# A helical minibinder against a Roadblock/LAMTOR2 domain protein

The starting design was a 66-residue minibinder with two helices, modelled against a Roadblock/LAMTOR2 domain-containing protein from Chloroflexota. Every structure and every effect described here came from computational prediction, not measurement.

Target sequence: MPLPLDKLMHDLATYLRTPLDVVHDVYTLTVPLPGARFQVVSATIRPDHEGHQLIDFVSGVGQVYRGLDPWYLLAMNDKTMFCRVAVVRQMIFVVASQLLDTAQPQEVLIMLREVATTADRLEEQLFARDEN

Starting binder sequence: QKINQSKEELKKILKYLFRKARRIIKSLIESDDDDDDDDDVEIKIELLYLIRRQIKIYAEAYLRAQ

Predicted structure:
Amino acid sequence: MPLPLDKLMHDLATYLRTPLDVVHDVYTLTVPLPGARFQVVSATIRPDHEGHQLIDFVSGVGQVYRGLDPWYLLAMNDKTMFCRVAVVRQMIFVVASQLLDTAQPQEVLIMLREVATTADRLEEQLFARDEN
Amino acid sequence: QKINQSKEELKKILKYLFRKARRIIKSLIESDDDDDDDDDVEIKIELLYLIRRQIKIYAEAYLRAQ
């Protein structure tokens, strides 16, 4: 049964007890994590002409820096179940995608939490030192 | 959408959001090569915009929690 993205995201935000921001077609929330930690995650849709829609969850980690080991990032992709680490235009992201037409809310919640958790851990591992 | 966090929890969320924004701003400032990957700058500006909107939401909630 297809789920409208708007309803899905509002239900997720209600369950997580966090406000959902919607601007243009981007849905953003701050996911609470254990230990009083947090991670911002955004969701968008990639529609195609065939009527299939894909939900993309994206969370920013930080900018690639000199000395960053790309093999470390690649190895993390062996550890995750649904999400992956990606570098786009010198920015490190954690991303996950799912077909909206077949999405189940509980499966989407697990995926969203993995994106948030992985991005938070990676940000801590790579950028925890005060760099300002 | 309802925010049920205590004032103390909202303050922690705001501290996190400001730290995130500061890291992105630092990245923009320290990028002193302007042979122009405008796409790199655009991504950072877009992230900062979304974070700023989150800051506004939680700051308003913090003020209401008084």
């Amino acid at each position: 049964m297809p789920l409208p993205l708007d309803k899905l995201m509002h239900d997720l935000a209600t369950y997580l007890r966090t406000p959902l921001d919607v601007v243009h077609d981007v849905y953003t929330l701050t996911v609470p994590l254990p230990g009083a930690r947090f991670q911002v995650v955004s969701a968008t849709i990639r529609p195609d002409h065939e009527g299939h829609q894909l939900i993309d969850f994206v969370s920013g980690v930080g900018q690639v820096y000199r000395g960053l080991d790309p093999w470390y990032l690649l190895a993390m992709n062996d550890k995750t179940m649904f999400c992956r680490v990606a570098v786009v235009r010198q920015m490190i992201f954690v991303v996950a995608s799912q077909l909206l037409d077949t999405a189940q809310p509980q499966e989407v919640l697990i995926m969203l939490r993995e994106v948030a958790t992985t991005a938070d851990r990676l940000e801590e591992q790579l950028f925890a030192r005060d760099e300002n | 959408q309802k925010i049920n966090q205590s004032k103390e929890e909202l303050k922690k969320i705001l501290k996190y959001l400001f730290r995130k924004a500061r890291r992105i701003i630092k990245s923009l400032i320290e990028s002193d090569d302007d042979d122009d990957d405008d796409d790199d700058v655009e991504i950072k500006i877009e992230l900062l915009y979304l974070i700023r909107r989150q800051i506004k939401i939680y700051a308003e909630a913090y003020l209401r929690a008084q």

The binder's first helix ran from target F38 and V40 toward target E123. Its second helix stretched from target R89, M91 and F93, across the strand holding T28 and T30, to the loop around P19, where the binder's N-terminal tail also rested. Each round made a few swaps in the parent sequence, the best design up to that point, and was compared with it. All swaps refer to binder residues.

## Contacts along both helices

Round 1 introduced R23K+I43Y+K44H, and predicted affinity fell sharply. In the parent, binder R23 formed a salt bridge with target E123, I43 lay against target R89, M91 and F93, and K44 hydrogen-bonded to target Q63. The variant had no reliable pose, so its contacts could not be read. Shorter basic side chains and a bulky ring may each have fitted poorly.

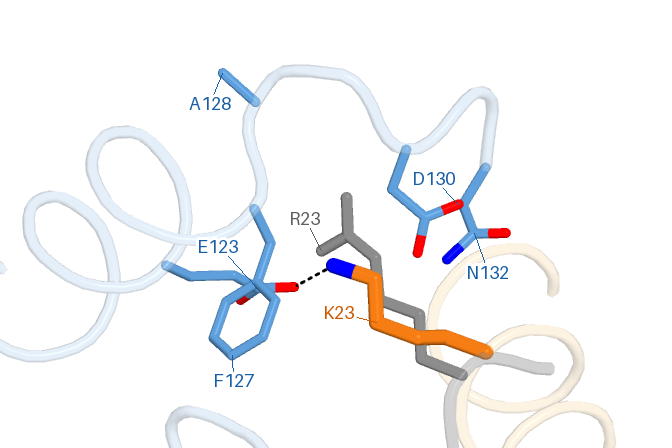
R23K is shown near target E123 and F127, with the old side chain gray, the new one orange and target residues blue. Throughout, dashed lines are the polar contacts of just the one model drawn; the description keeps to bonds found in a majority of the models.

With L17M+D39A in round 2, predicted binding was much weaker. Binder L17 had only grazed target T30 and V40, while D39 paired with target R89. Alanine cannot keep that salt bridge, and methionine may have disturbed the binder's own packing. Without a dependable model of the complex, neither explanation could be checked.

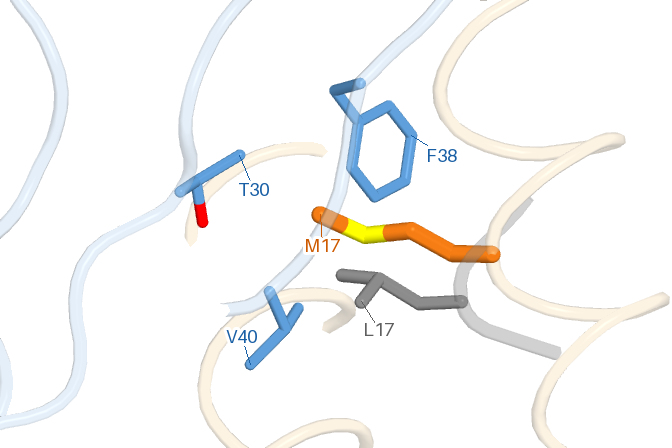
L17M is shown with target T30, F38 and V40.

Round 3 tried L50Q+Y58R, which brought a large fall in predicted affinity. Binder L50 had rested on target V26, and Y58 lay on target P19 and T30 while hydrogen-bonding to T18. No clear binding mode emerged. Both swaps put flexible polar groups where nonpolar surfaces had met, a plausible cost.

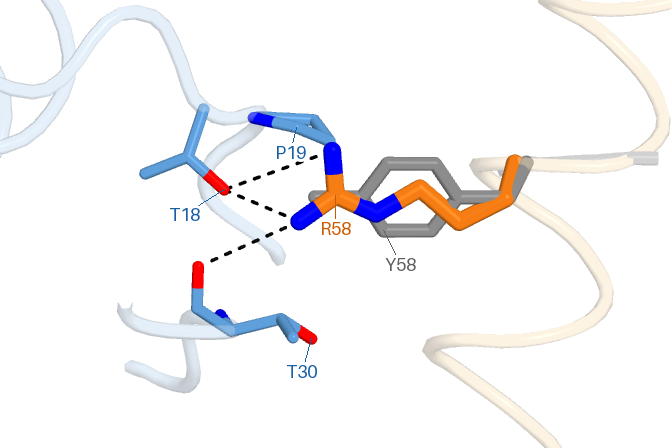
Y58R is shown with target T18, P19 and T30.

## The central strand and neighboring loops

R23W+Q54M, in round 4, made predicted binding far weaker. Binder Q54 had hydrogen-bonded to the backbone of target T28 and T30 and to the T30 side chain. An amide can both donate and accept such bonds, which methionine cannot reproduce. Tryptophan also removed the charge facing target E123, and the binder could not be placed with confidence.

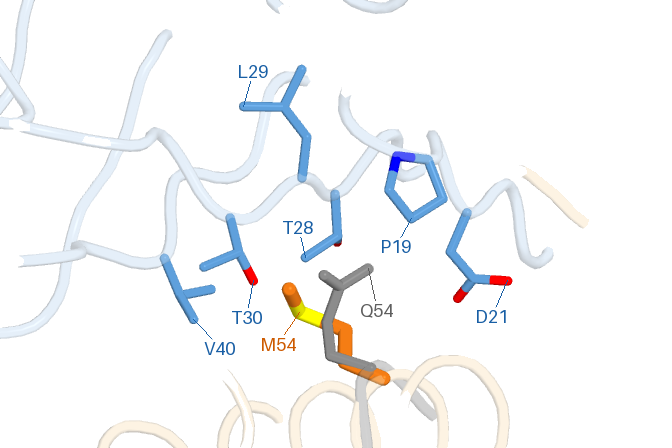
Q54M is laid onto the earlier design's pose, near target T28, L29 and T30.

Predicted affinity dropped steeply for I13L+Q54I in round 5. Binder I13 had contacted target F38, and leucine kept its nonpolar character while changing its shape. Isoleucine at 54, like methionine, offered nothing to the strand's polar groups. That shared loss was a reasonable suspect, although the pose was uncertain and neither Q54 swap was made alone.

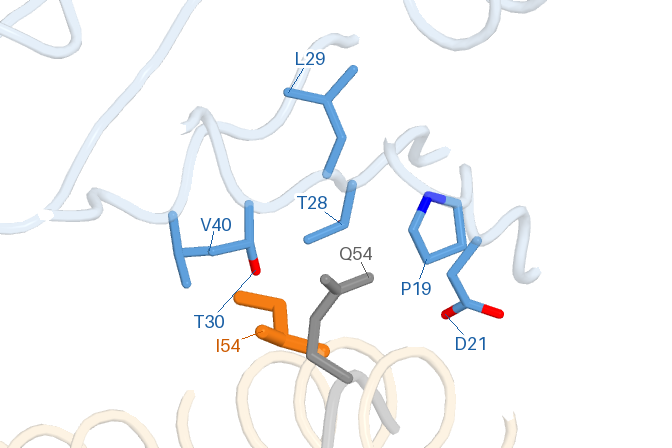
Q54I is laid onto the earlier design's pose, near target T28, L29 and T30.

Round 6 combined Y49W+Y58W, and predicted binding was much weaker. Binder Y49 had leaned on target V23, and Y58 on target P19 and T30. The variant found no convincing placement. Tryptophan kept both positions aromatic, so its larger ring may have been too bulky at one or both.

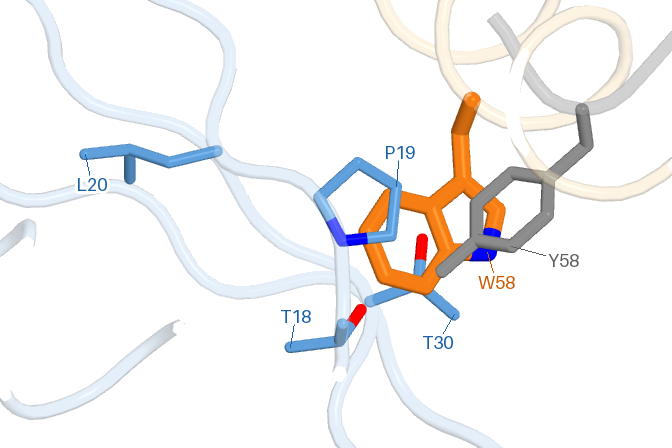
Y58W is laid onto the earlier design's pose, near target T18, P19 and T30.

For K12Q+D40E+I57V in round 7, predicted affinity fell a long way. Binder K12 had touched target F38, D40 touched target R89 and Q90, and I57 touched target P19 and D21. Valine might have left a gap at the P19 loop, but the complex was poorly defined, and the old contacts did not explain so large an effect from modest swaps.

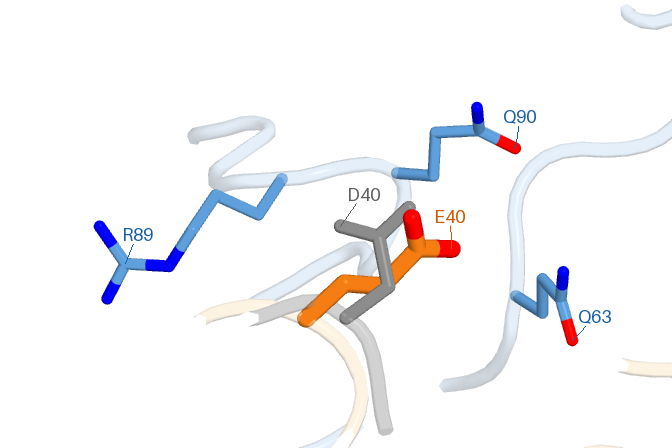
D40E is shown with target Q63, R89 and Q90.

## The acidic helix and the patch around F93

Round 8 paired R23E+K44L, and predicted binding weakened greatly. Glutamate put a negative charge where binder R23 had met target E123, probably turning attraction into repulsion. Leucine could not replace the hydrogen bond from K44 to target Q63. No trustworthy pose remained to show which mattered more.

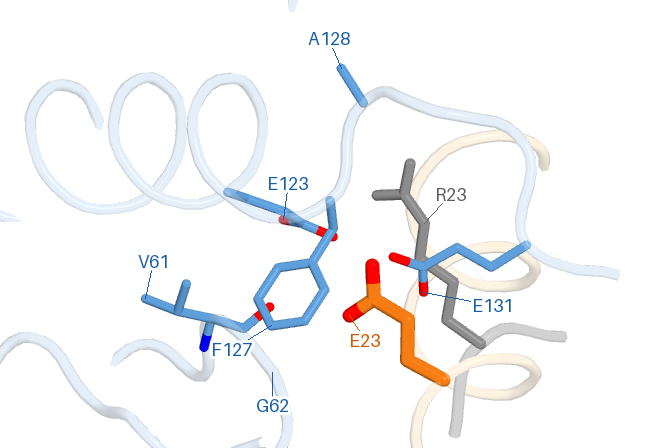
R23E is laid onto the earlier design's pose, near target E123, F127 and E131.

K12A+D39N left predicted affinity about the same in round 9, and the parent was kept. Binder A12 still touched target F38. N39 stayed against target R89, though without the salt bridge. Neither charge seemed essential, so the loss of that bridge alone was an unlikely explanation for round 2.

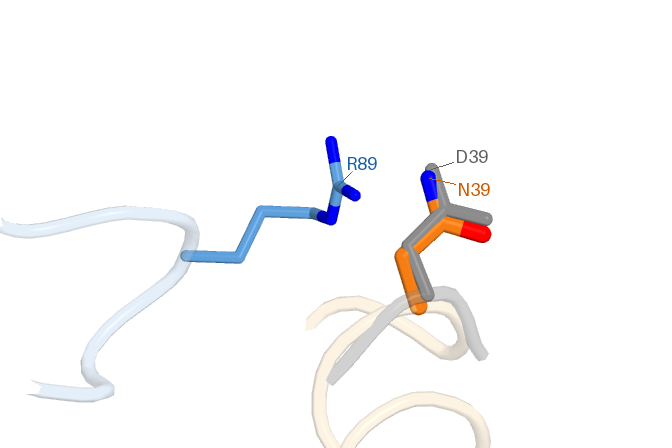
D39N is shown with target R89.

In round 10, I3L+L47K+L50M gave far weaker predicted binding. Binder I3, L47 and L50 had made nonpolar contacts with target P19, F93 and V26, respectively. The variant's position was unresolved. Lysine at 47 was the most drastic change, since burying a charge beside phenylalanine can be costly, but its effect was not isolated.

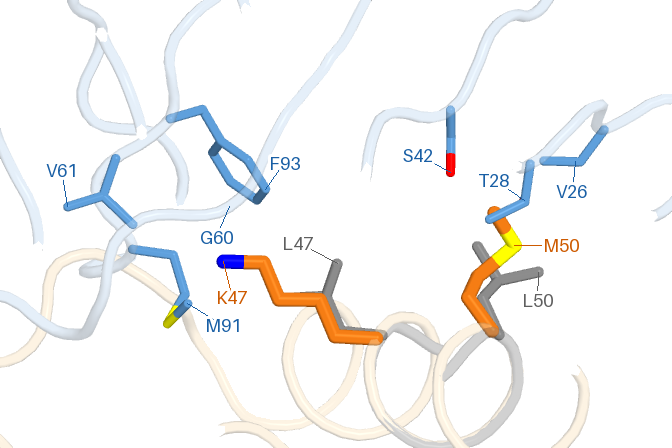
L50M and L47K are laid onto the earlier design's pose, near target V26, T28, M91 and F93.

Round 11 brought S27L+L47Y, with little change in predicted affinity, so the parent stayed. Binder L27 rested against target Q63 where serine had made a hydrogen bond. Y47 traded the contact with target F93 for packing on G60 and a hydrogen bond to its backbone. Both sites seemed to allow other arrangements, though a gain at one could have hidden a loss at the other.

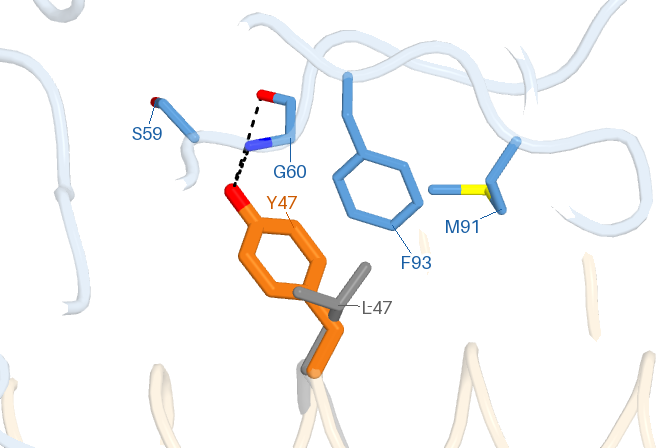
L47Y is shown with target G60, M91 and F93.

Predicted binding was much weaker with I3L+K20I in round 12. Binder K20 had both hydrogen-bonded to the backbone of target G60 and formed a salt bridge with target E123. Isoleucine could do neither, and no credible pose was found. However, I3L, beside target P19, had also been present in round 10 and could have contributed both times.

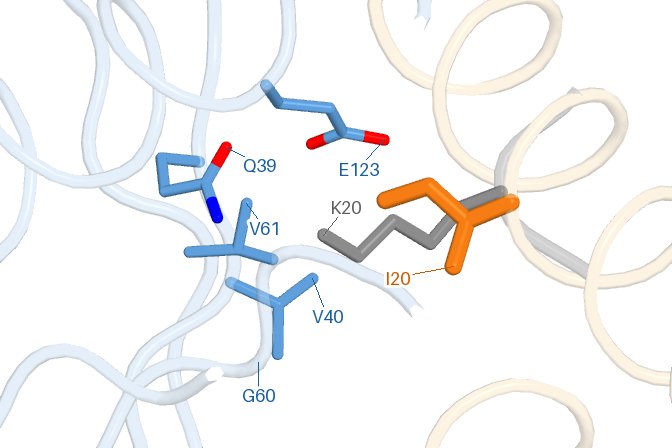
K20I is laid onto the earlier design's pose, near target V40, G60 and E123.

Round 13 tested I13L+R23K, and predicted affinity fell heavily. The swaps preserved nonpolar character at target F38 and positive charge at target E123, yet the model could not settle on a complex. Shape may have mattered, whether isoleucine's branching or arginine's longer reach and broad hydrogen-bonding tip.

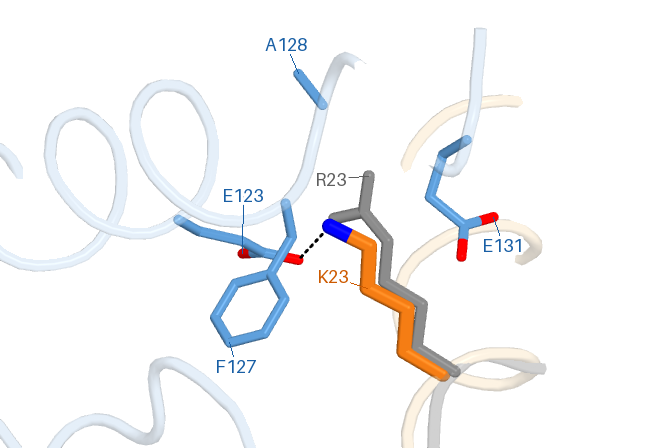
R23K is shown with target E123, F127 and E131.

## Around T28 and E131

With Q5M+E9Q+L50I in round 14, predicted affinity rose, and the variant became the parent sequence. Binder I50 sat on target T28, where leucine had contacted V26. M5 gave up a hydrogen bond to the backbone of target R17 and lay against T18, while Q9 had no lasting contact. Elsewhere, binder I43 lost its packing on target R89 and M91, and Q54 lost its bond to the T28 backbone. Branched isoleucine may have suited the strand surface, or removing E9's charge may have helped against an acidic target. No single swap could be credited.

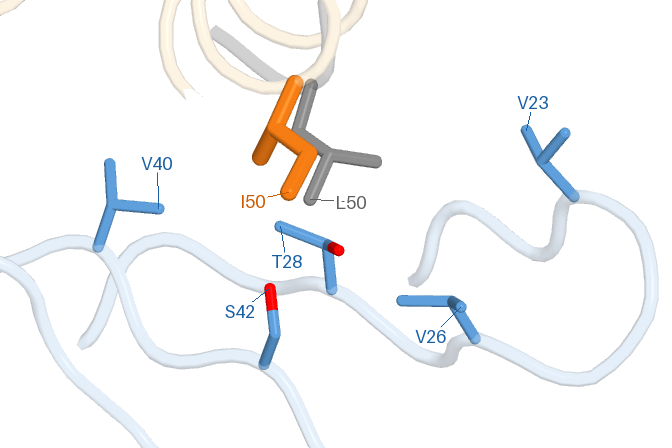
L50I is shown with target V26, T28, V40 and S42.

R19Y+S31T made predicted binding weaker in round 15. Binder R19 had formed a salt bridge with target E131 in the new parent, and tyrosine kept only the packing. T31 brushed target Q63, where serine had no steady contact. A few contacts appeared elsewhere, including binder R23 with the backbone of target V61, but they apparently did not offset the lost positive charge.

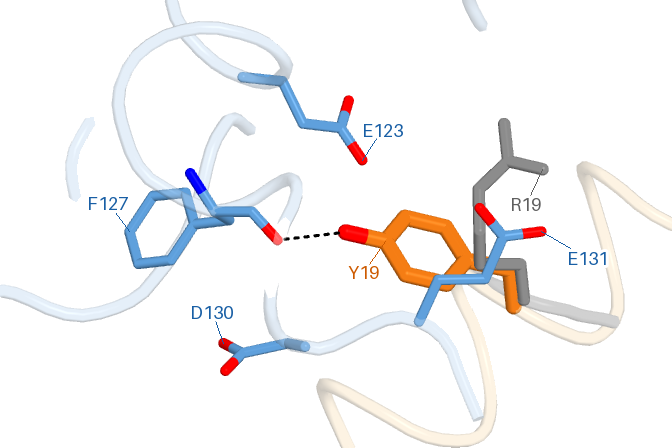
R19Y is shown with target E123, F127 and E131.

Round 16 made R23H+I50S, and predicted affinity fell sharply. Binder R23 had bridged target E123 and E131 while lying on F127, whereas the shorter, mostly neutral histidine only skimmed target G62 and D130. S50 hardly reached target T28 and S42, and neighboring binder I51 lost contact with target V40. Binder Q54 regained its bond to the T28 backbone, but both swapped sites had largely lost their hold.

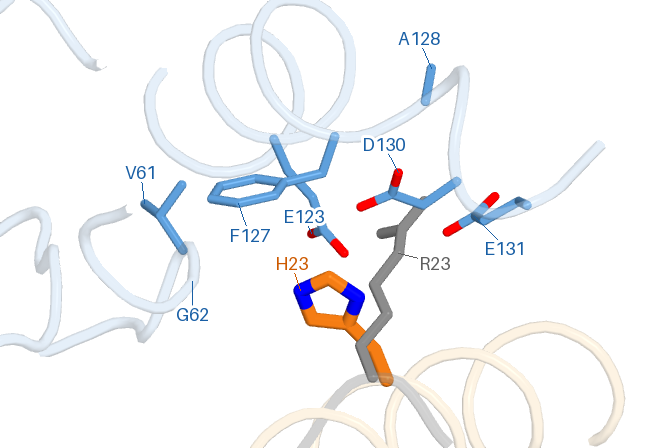
R23H is shown with target G62, E123, F127, D130 and E131.

## Around Q63, F38 and P19

Predicted binding was stronger with S27A+E30D in round 17, and both swaps entered the parent sequence. Binder A27 packed against target Q63 in place of serine's hydrogen bond, and position 30 had no steady contact before or after. Binder K20 gained a hydrogen bond to target Q39 and packing on V40, and R23 bonded to the backbone of target V61. The salt bridge from binder R19 to target E131 disappeared, so it could not be essential, and binder I51 lost contact with target V40. Small, helix-favoring alanine may have helped seat the first helix, though its effect was not separated from E30D.

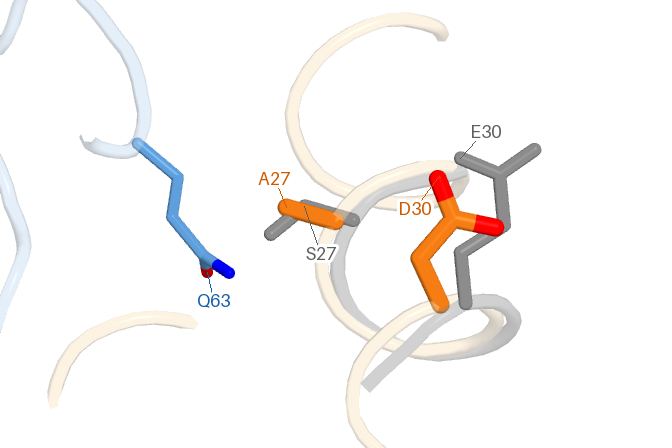
S27A and E30D are shown with target Q63.

Round 18 applied I13A+Y58F+R64A, and predicted affinity was essentially unchanged, so the swaps were not kept. Binder A13 still reached target F38. F58 retained the packing on target P19 and T30 without the hydrogen bond to T18, suggesting that the ring mattered more than the hydroxyl. Position 64 had no steady contact in either form. Binder N4, M5 and K12 picked up contacts with target R17, T18 and A36, respectively, while R23 lost its packing on target E131.

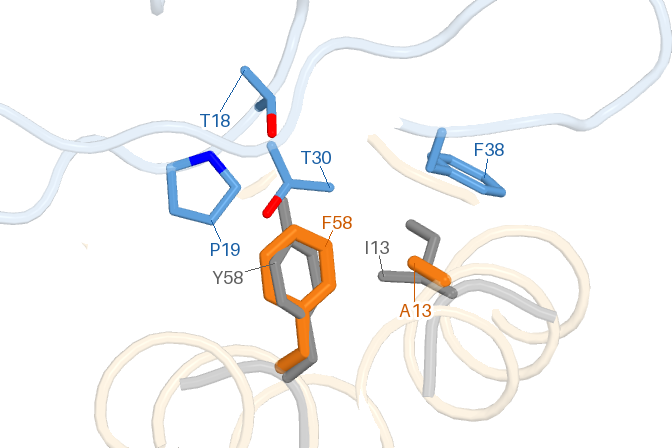
Y58F and I13A are shown with target T18, P19, T30 and F38.

## What the target wants from a binder

The best design came from round 17 and carried Q5M+E9Q+S27A+E30D+L50I. Its predicted binding was far stronger than that of the starting design, and its interface was modelled with confidence.

Final binder sequence: QKINMSKEQLKKILKYLFRKARRIIKALIDSDDDDDDDDDVEIKIELLYIIRRQIKIYAEAYLRAQ

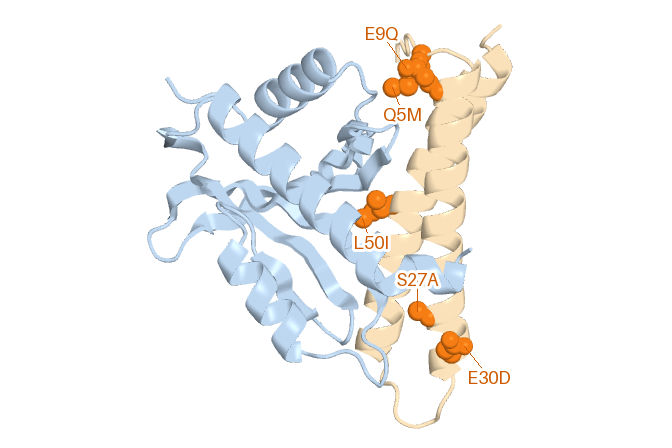
The final complex is shown with the target pale blue, the binder pale orange and the side chains that differ from the start as orange spheres.

The predictions favored long, basic side chains facing the target's acidic helix: binder K20 for target E123 and the G60 backbone, and R23 for target E123, F127 and E131. Binder Y16 covered target T30, F38, Q39 and V40, although it was never varied. On the second helix, the favored design had nonpolar I43 and L47 over target M91 and F93, with K44 bonding to target Q63. Binder I50 rested on target T28, the amide of Q54 bonded to target T30, and R53 paired with target D21. Binder I57 and a tyrosine or phenylalanine ring at 58 covered target P19.

Binder positions 12, 27 and 39 appeared more forgiving, and position 13 accepted alanine, though both variants with leucine there fared poorly. The predictions argued against replacing R23, even with lysine, and against nonpolar residues at 20 or 54, lysine at 47, polar residues at 50, and arginine or tryptophan at 58. Because every round combined swaps, these preferences remained inferences from groups of changes.